# Substitutions in a minibinder against an NmrA-like protein

The target was an NmrA-like domain-containing protein from Shouchella clausii: MQWTFVQPVGFMGNAIDNWQESIKKEGGVREFNGDSASAIIHEEDIAEVFVHVLTEDGHHEKLYTLTGPETLSIIDQVNIISEAIGKEIPFVELSKEEAIDKWKQEGYDDESIAFFIEMTTNTPEIGYTVLPTVEELTGRPAKTFKEWAKEHKSFFI

The starting binder had 63 residues: HKTLTVYKIIFEGETAYLDIKEEGGIKRSSIVPAAVLKLVVKKFRRLGVEIILDPKVSESDVN

Backbone model:
């Protein structure tokens, strides 16, 4: 069986799952390691890469790592959302212990919590390295988080 | 212009594995997160690519 694997590093849409409720109901964001950065990718770019990979020859036995066009910290992402919705979003840095308690209350198991701590504390280089893969495969620049935030601002109002 | 024949979809955690029937056999691609599968199908349809589903593949998994 021939194969092609596509591995995005982090999804811009996670901002909805992570912060929609807190922004709408509390007007703020509480996170661990607000300086933790990643090269988050727009889900529409993932989908467009798949269109190319599934319709063009030459992609067999390839693994593609996909990133967005910018390395952004959690604080950067919150500030971009704040600009898109025209409202201040206070950021509260959680201690490790506070973050663990929050994730337990949200129903995450110990393995998931350990993974979240490891990824935000010791992010692998691939997670914060911008790669040209989206542009190389699609022929256009990857979408920015500022664009994503404009498109999705209604989720936070 | 193009037709994609979806033979099988396997959901495993946040990954969808998509088996496409092609000349010469079956090709597997991973889709992460699995929710992107619906965006992929939507983009194909917008571009005029016909999606044919094997009878065992549920339409609700791609719409």
């Amino acid at each position: 069986m021939q194969w092609t694997f596509v591995q995005p590093v982090g999804f811009m849409g996670n901002a909805i799952d992570n912060w929609q409720e807190s922004i709408k109901k509390e007007g703020g964001v509480r996170e661990f390691n607000g300086d933790s950065a990643s090269a988050i990718i727009h889900e529409e770019d993932i989908a467009e890469v798949f269109v190319h990979v599934l319709t063009e020859d030459g992609h067999h036995e390839k693994l593609y790592t996909l990133t967005g066009p910018e390395t952004l910290s959690i604080i950067d992402q919150v500030n971009i959302i704040s600009e898109a919705i025209g409202k201040e979003i206070p950021f509260v840095e959680l201690s490790k212990e506070e973050a663990i308690d929050k994730w337990k209350q949200e129903g995450y198991d110990d393995e998931s919590i350990a993974f979240f701590i490891e990824m935000t504390t010791n992010t692998p280089e691939i997670g914060y390295t911008v790669l040209p893969t989206v542009e190389e495969l699609t022929g256009r620049p990857a979408k920015t988080f500022k664009e994503w935030a404009k498109e999705h601002k209604s989720f936070f109002i | 212009h193009k037709t994609l024949t979806v033979y099988k979809i396997i959901f495993e955690g946040e990954t969808a594995y998509l088996d496409i029937k092609e000349e010469g056999g079956i090709k597997r691609s991973s889709i992460v997160p699995a929710a992107v599968l619906k965006l992929v199908v939507k983009k194909f349809r917008r571009l005029g690519v016909e999606i044919i589903l094997d009878p065992k593949v549920s339409e609700s998994d791609v719409n």

All structures and binding effects described here came from calculation, and none was measured at the bench.

The site had two main parts: the target's N-terminal stretch, Met1 to Val6, with Phe11 nearby, and a helix running from acidic Glu43 and Glu44 to a largely nonpolar face of Ala47, Phe50, Val51, Leu54 and Thr55. The binder's third strand paired with the N-terminal stretch, while its helix lay against the target's helix. Each variant was made from, and compared with, the best sequence up to that point, called the working design.

## Ile26Arg and Phe44Val

Ile26Arg with Phe44Val left predicted binding essentially unchanged, so neither was kept. Binder position 26 lost its backbone hydrogen bond to target Gln2. In the binder's helix, Phe44 had covered target Val51, Leu54 and Thr55, whereas valine reached only Val51. New contacts elsewhere, including a hydrogen bond from binder Arg28 to the backbone of target Val53, may have compensated.

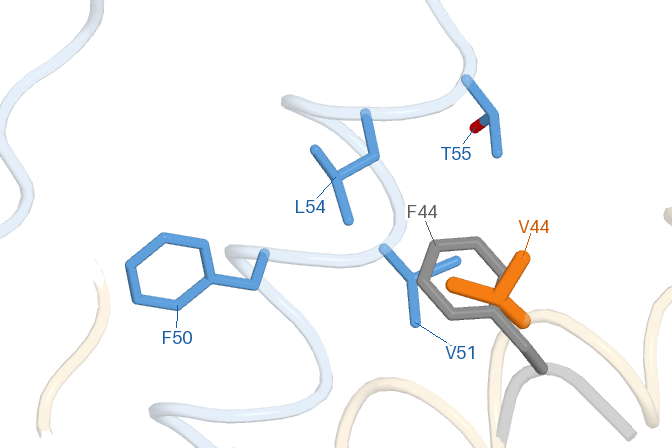
Phe44Val, with the old side chain in gray, the new one in orange, and target Phe50, Val51, Leu54 and Thr55 in blue. Throughout, dashed lines are the polar contacts of just the one model drawn; a bond that most other predictions lack is treated as absent in the text.

## Ser30Trp and Pro33Trp

The calculation disfavored Ser30Trp with Pro33Trp. Binder Ser30 had hydrogen-bonded to the target backbone at Thr4 and Val6, and Pro33, in the following loop, had rested on target Phe11. The variant could not be placed reliably. Two bulky indoles may have crowded the strand pairing.

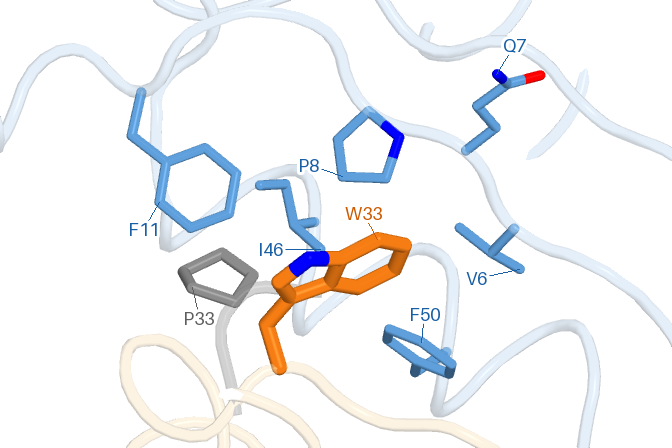
Pro33Trp near target Pro8, Phe11, Ile46 and Phe50.

## Lys43Leu

Lys43Leu was predicted to be harmful. From the binder's helix, the lysine had formed a salt bridge with target Glu44 and lain along Ala47, Glu48 and Val51. Leucine gave no dependable binding geometry. Since it offers hydrocarbon but no charge, losing the positive tip beside the target's glutamates was a plausible cause.

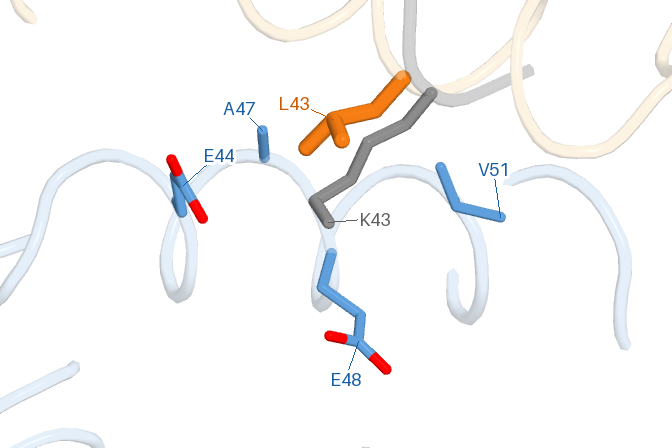
Lys43Leu beside target Glu44, Ala47, Glu48 and Val51.

## Lys27Leu and Pro33Ile

The modelled interaction got weaker with Lys27Leu and Pro33Ile. On the binder's third strand, Lys27 had donated a hydrogen bond to the backbone of target Val53, which a leucine side chain cannot do. Isoleucine replaced the rigid proline against target Phe11. The resulting complex was uncertain, and either substitution could have been responsible.

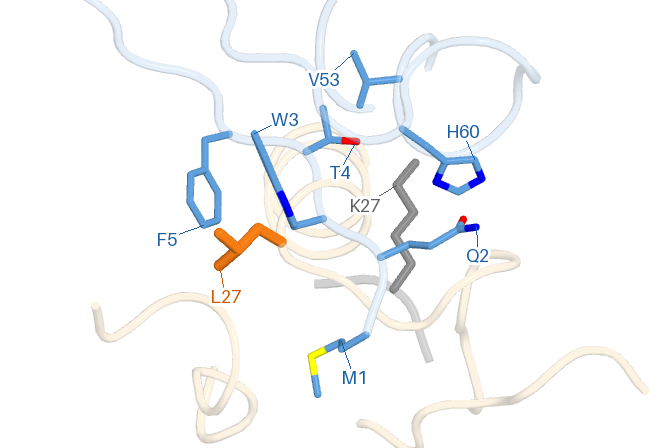
Lys27Leu, superimposed on the working design's pose, with target Met1 to Phe5, Val53 and His60.

## Lys2Thr and Ser30Ala

Lys2Thr plus Ser30Ala was predicted to be harmless, but offered no gain and was not kept. Binder position 2 lost its hydrogen bond to the backbone of target Thr55. Ala30 gave up the serine's hydrogen bonds and only grazed target Thr4, Phe50 and Leu54, while binder Pro33 picked up target Pro8. Those bonds therefore seemed dispensable in this setting.

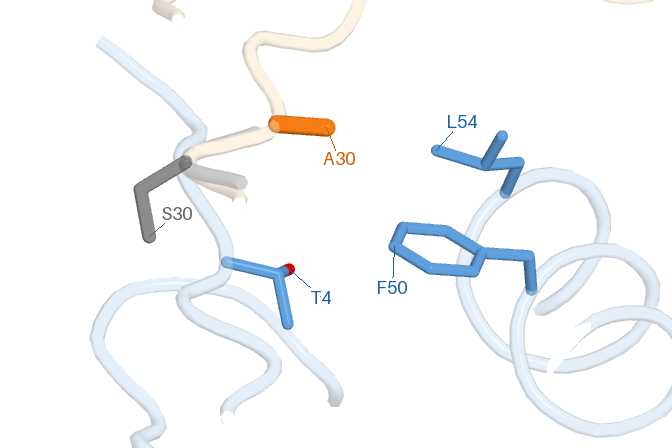
Ser30Ala, with the old binder superimposed on the new pose, near target Thr4, Phe50 and Leu54.

## Arg28Tyr and Lys43Ile

Arg28Tyr with Lys43Ile brought a predicted loss. Binder Arg28 had touched target Met1 and paired through its backbone with Gln2 and Thr4. No trustworthy arrangement emerged for the variant. Isoleucine, like leucine, could not preserve the salt bridge to target Glu44, although the tyrosine may also have contributed.

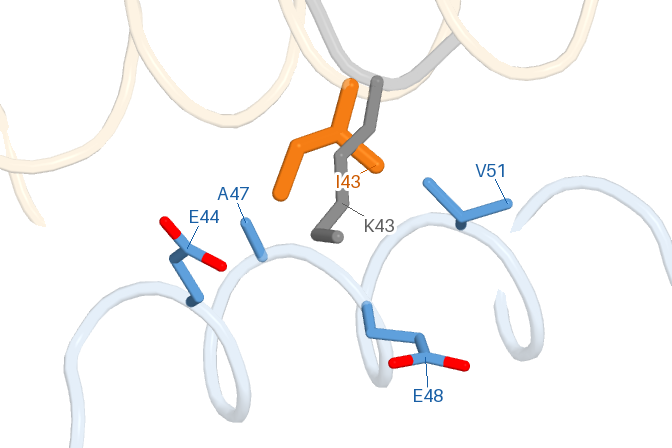
Lys43Ile facing target Glu44, Ala47, Glu48 and Val51.

## Val32Trp and Lys43Asn

Predicted binding was reduced by Val32Trp with Lys43Asn. Binder Val32, at the end of the third strand, had only brushed target Pro8 and Phe11, and the new contacts could not be assigned with confidence. Asparagine is short and uncharged, so it was probably a poor stand-in for lysine, but its effect could not be separated from the tryptophan's.

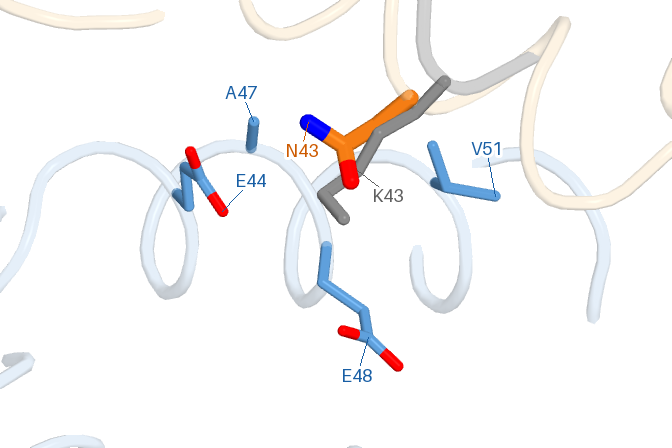
Lys43Asn with target Glu44, Ala47, Glu48 and Val51.

## Phe44Asp

Phe44Asp was strongly disfavored by the calculation. It replaced the binder's ring on target Val51, Leu54 and Thr55 with a carboxylate, and the binder no longer settled into a clear position. Burying a charge on a mostly nonpolar patch is costly, which likely explained the large loss.

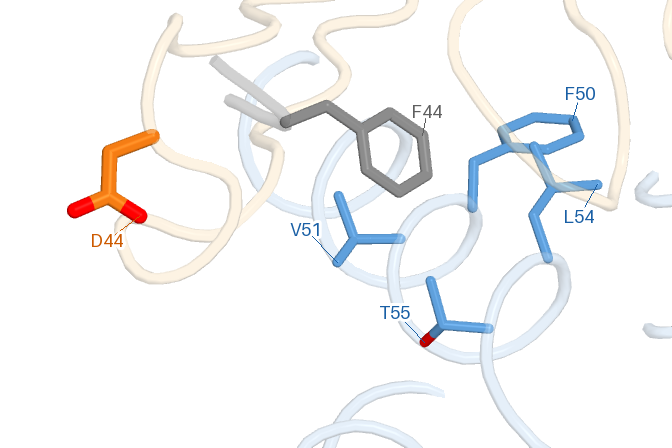
Phe44Asp, overlaid on the working design's pose, with target Phe50, Val51, Leu54 and Thr55.

## His1Met

His1Met produced a large predicted gain and entered the working design. The binder's N-terminal histidine had made no stable target contact, and methionine only skimmed target Thr55. Elsewhere, binder Leu4 gained packing on Thr55 and binder Ser30 on target Phe50 and Leu54, while binder Lys2 lost its hydrogen bond. Closer seating against the target helix may have helped, since the methionine's own contact hardly explained so large an effect.

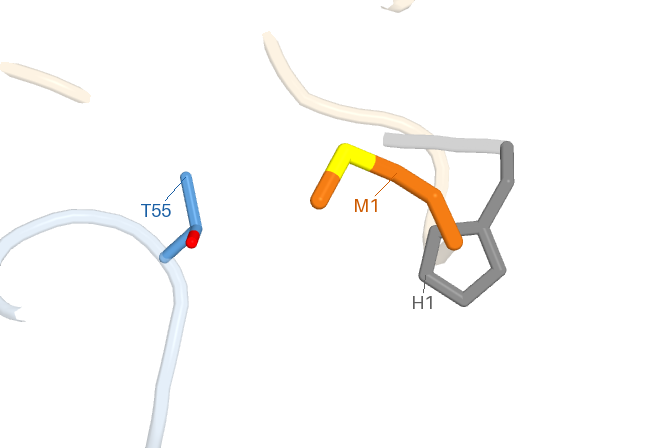
His1Met next to target Thr55.

## Ile20Phe and Ser29Trp

With Ile20Phe and Ser29Trp, the modelled interaction got much weaker. Position 20, on the binder's second strand, touched target Leu54 before and after. In the working design, binder Ser29 paired with the backbone of target Gln2 and Thr4 and lay against Trp3. Tryptophan spread over target Met1, Trp3 and Phe5 but lost the Thr4 bond, and binder Arg28 lost a salt bridge to target Asp57. The added packing apparently did not repay these disruptions.

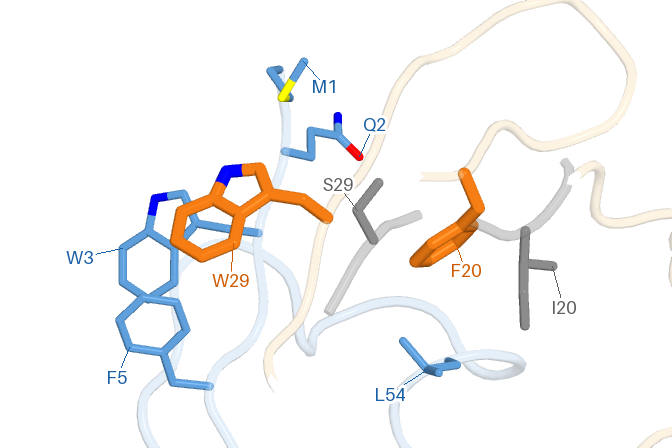
Ser29Trp and Ile20Phe with target Met1, Gln2, Trp3, Phe5 and Leu54.

## Ser29Ile and Val40Tyr

Ser29Ile with Val40Tyr was predicted to be very harmful. The pair altered both the binder's strand-pairing serine and the helix residue that had nestled against target Ala47 and Phe50. Larger side chains may have fitted poorly at either spot, though the modelled complex was too uncertain to tell.

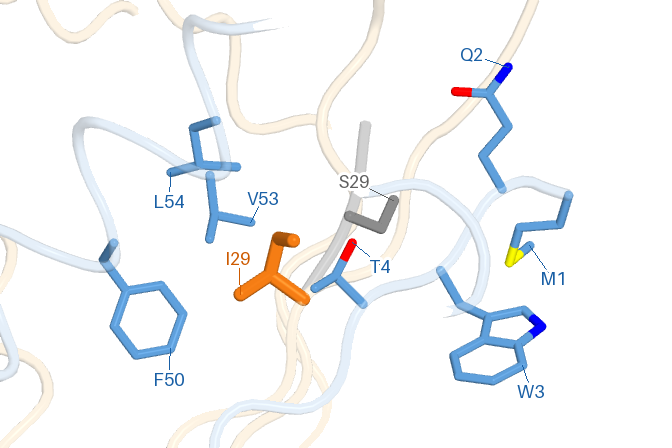
Ser29Ile among target Met1 to Thr4, Phe50, Val53 and Leu54.

## Ser29Val and Phe44Tyr

A large predicted loss followed Ser29Val with Phe44Tyr. No reliable placement was found. Valine added branching where the binder paired with target Gln2 and Thr4, and tyrosine added a hydroxyl to the ring that had covered target Val51 and Leu54. Every Ser29 replacement so far had fared badly, suggesting a preference for serine, but each came with a second substitution.

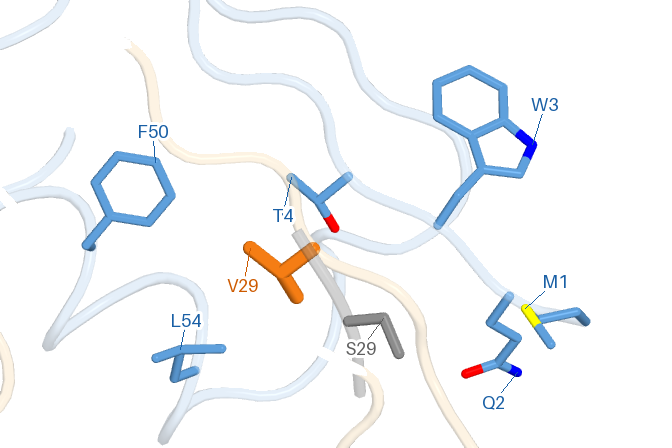
Ser29Val near target Met1 to Thr4, Phe50 and Leu54.

## Leu4Ala and Phe44Leu

Leu4Ala with Phe44Leu was disfavored by the calculation. On the binder's first strand, alanine no longer reached target Thr55, and binder Leu44 retained target Val51 but not Leu54 or Thr55. Thinner coverage of this end of the helix was a possible cause. Valine at 44 had been tolerated in another combination, however, so losing the ring was not necessarily enough.

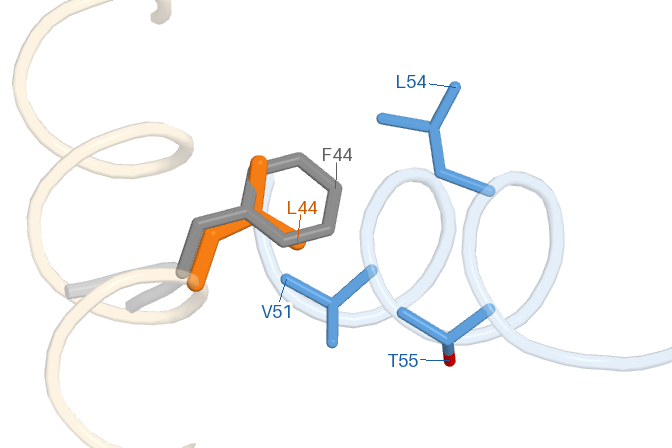
Phe44Leu with target Val51, Leu54 and Thr55.

## Asp19Lys and Arg28Met

Asp19Lys and Arg28Met sharply reduced predicted binding. Binder position 19 lost its faint contact with target Met1. Binder Arg28 had packed against target Leu54 and bridged to Asp57, whereas methionine lay among target Thr4, Val6, Phe50, Val53 and Leu54. The binder shifted, with its Lys27 now pairing with target Thr4 and its Ser29 with target Val6. The arginine may have helped hold the strands in register.

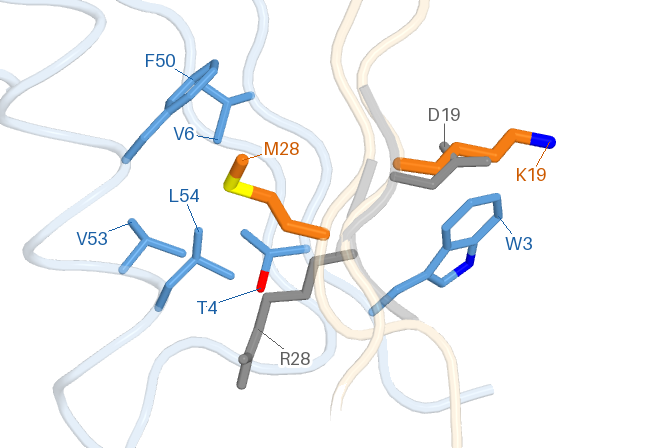
Arg28Met and Asp19Lys, with the old binder overlaid on the new pose, near target Trp3, Thr4, Val6, Phe50, Val53 and Leu54.

## Tyr17Asn and Val62Ile

Tyr17Asn with Val62Ile was predicted to be helpful, and both were carried forward. On the binder's second strand, Tyr17 had leaned on target Trp3, which asparagine scarcely reached. Binder position 62 had no lasting target contact in either form. Binder Arg28 gained a hydrogen bond to the backbone of target Glu56, but the substituted residues' own contacts did not explain the improvement.

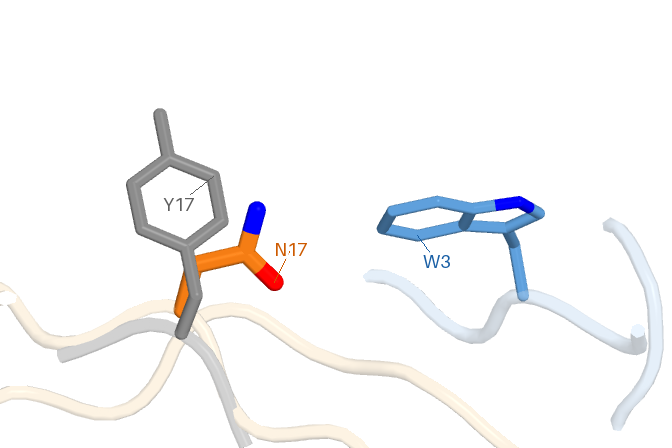
Tyr17Asn beside target Trp3.

## Val36Ile

Val36Ile made the modelled interaction weaker. This binder loop residue kept its contacts with target Glu43, Ile46 and Ala47 and added Phe50, while binder Leu4 lost target Thr55. The extra carbon may have nudged the binder out of its preferred seating, so more local contact did not mean a better overall fit.

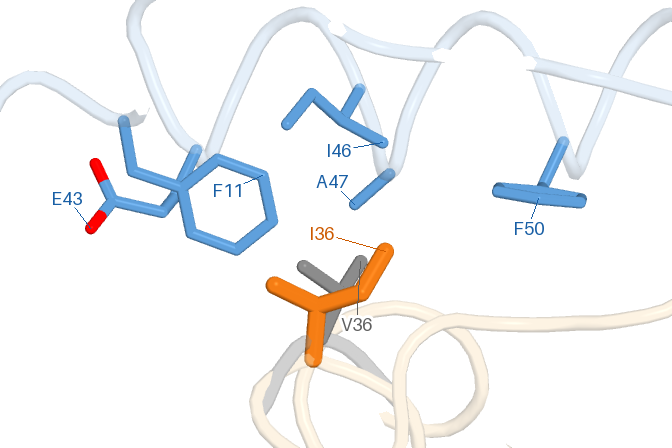
Val36Ile among target Phe11, Glu43, Ile46, Ala47 and Phe50.

## Asp19Leu and Lys21Phe

Predicted binding improved with Asp19Leu and Lys21Phe, and both joined the working design. These charged residues on the binder's second strand had made little or no target contact. Now Leu19 lay against target Leu54, and Phe21 against Leu54 and Thr55. Binder Ile20 also gained target Met1, and binder Arg28 hydrogen-bonded to target Gln2. Nonpolar side chains probably suited this hydrophobic patch, though neither substitution was tested alone.

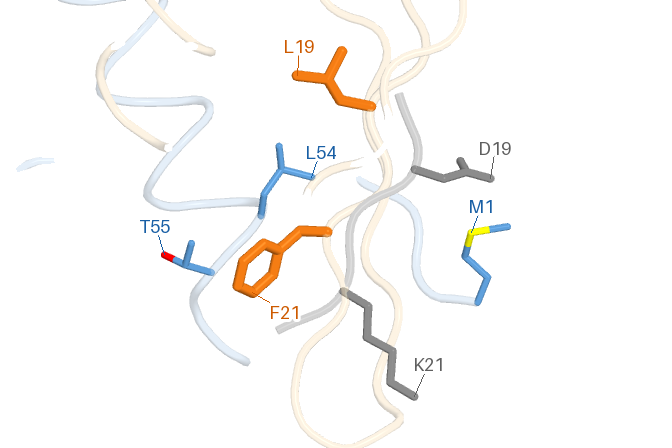
Lys21Phe and Asp19Leu with target Met1, Leu54 and Thr55.

## Phe21Tyr and Arg28Trp

Phe21Tyr with Arg28Trp left predicted binding about the same and was not adopted. Binder Tyr21 still covered target Leu54 and Thr55. Binder Trp28 lost the salt bridge to target Asp57 and a hydrogen bond to the Leu54 backbone, but kept the packing and the hydrogen bonds to Gln2 and the Glu56 backbone. The charge therefore seemed replaceable here, perhaps because tryptophan, unlike methionine, can both pack and donate a hydrogen bond.

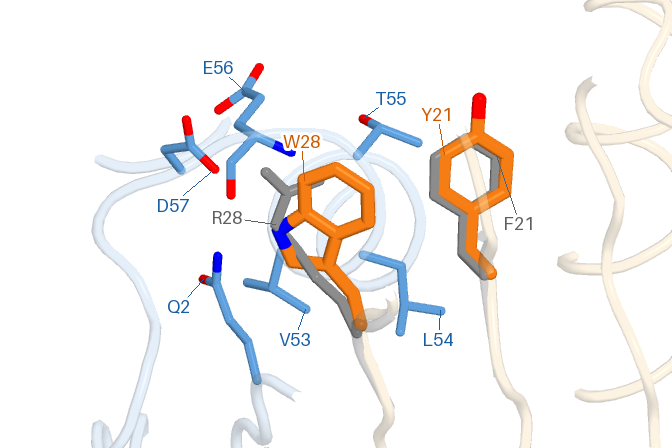
Arg28Trp and Phe21Tyr with target Gln2 and Val53 to Asp57.

## The best design and what the target wants

The best design carried His1Met, Tyr17Asn, Asp19Leu, Lys21Phe and Val62Ile. Its interface was confidently modelled, and its predicted binding was much improved over the start.

Its sequence was: MKTLTVYKIIFEGETANLLIFEEGGIKRSSIVPAAVLKLVVKKFRRLGVEIILDPKVSESDIN

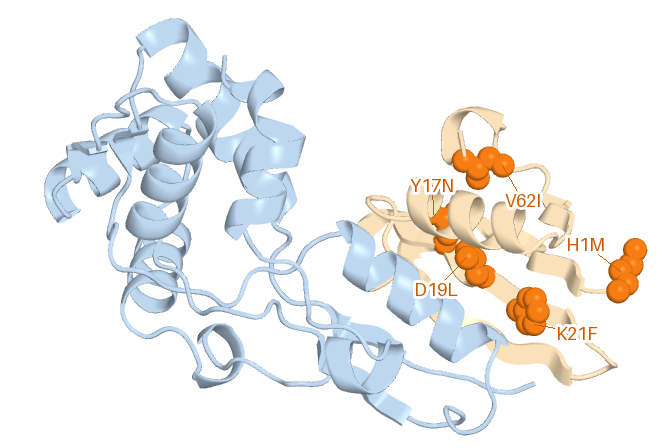
The whole final complex, with the target in pale blue, the binder in pale orange and the substituted side chains as orange spheres.

The predictions favored a binder that paired a strand with the target's N-terminus while covering the nonpolar face of its helix. Binder Lys27 and Ser29 supplied the backbone pairing with target Gln2 and Thr4, and small serine appeared the safest choice at 29. Binder position 28 seemed to need a side chain able to pack on target Leu54 and hydrogen-bond nearby, as arginine and tryptophan did.

Along the target helix, the calculation favored compact valines at binder positions 36 and 40, lysine at 43 opposite target Glu44, and a hydrophobic residue at 44 over target Val51. Binder Leu19 and Phe21 together extended the coverage of target Leu54 and Thr55, while binder Pro33 sat against target Phe11 and Phe50. Binder Met1 and the Asn17 and Ile62 pair were also favored, for less evident reasons.

The clearest things to avoid, each predicted to be harmful alone, were aspartate at binder position 44, leucine in place of Lys43 and isoleucine at 36. Paired substitutions also argued, less directly, against larger side chains at 29, 30, 33 and 40, where extra bulk risked disturbing the fit.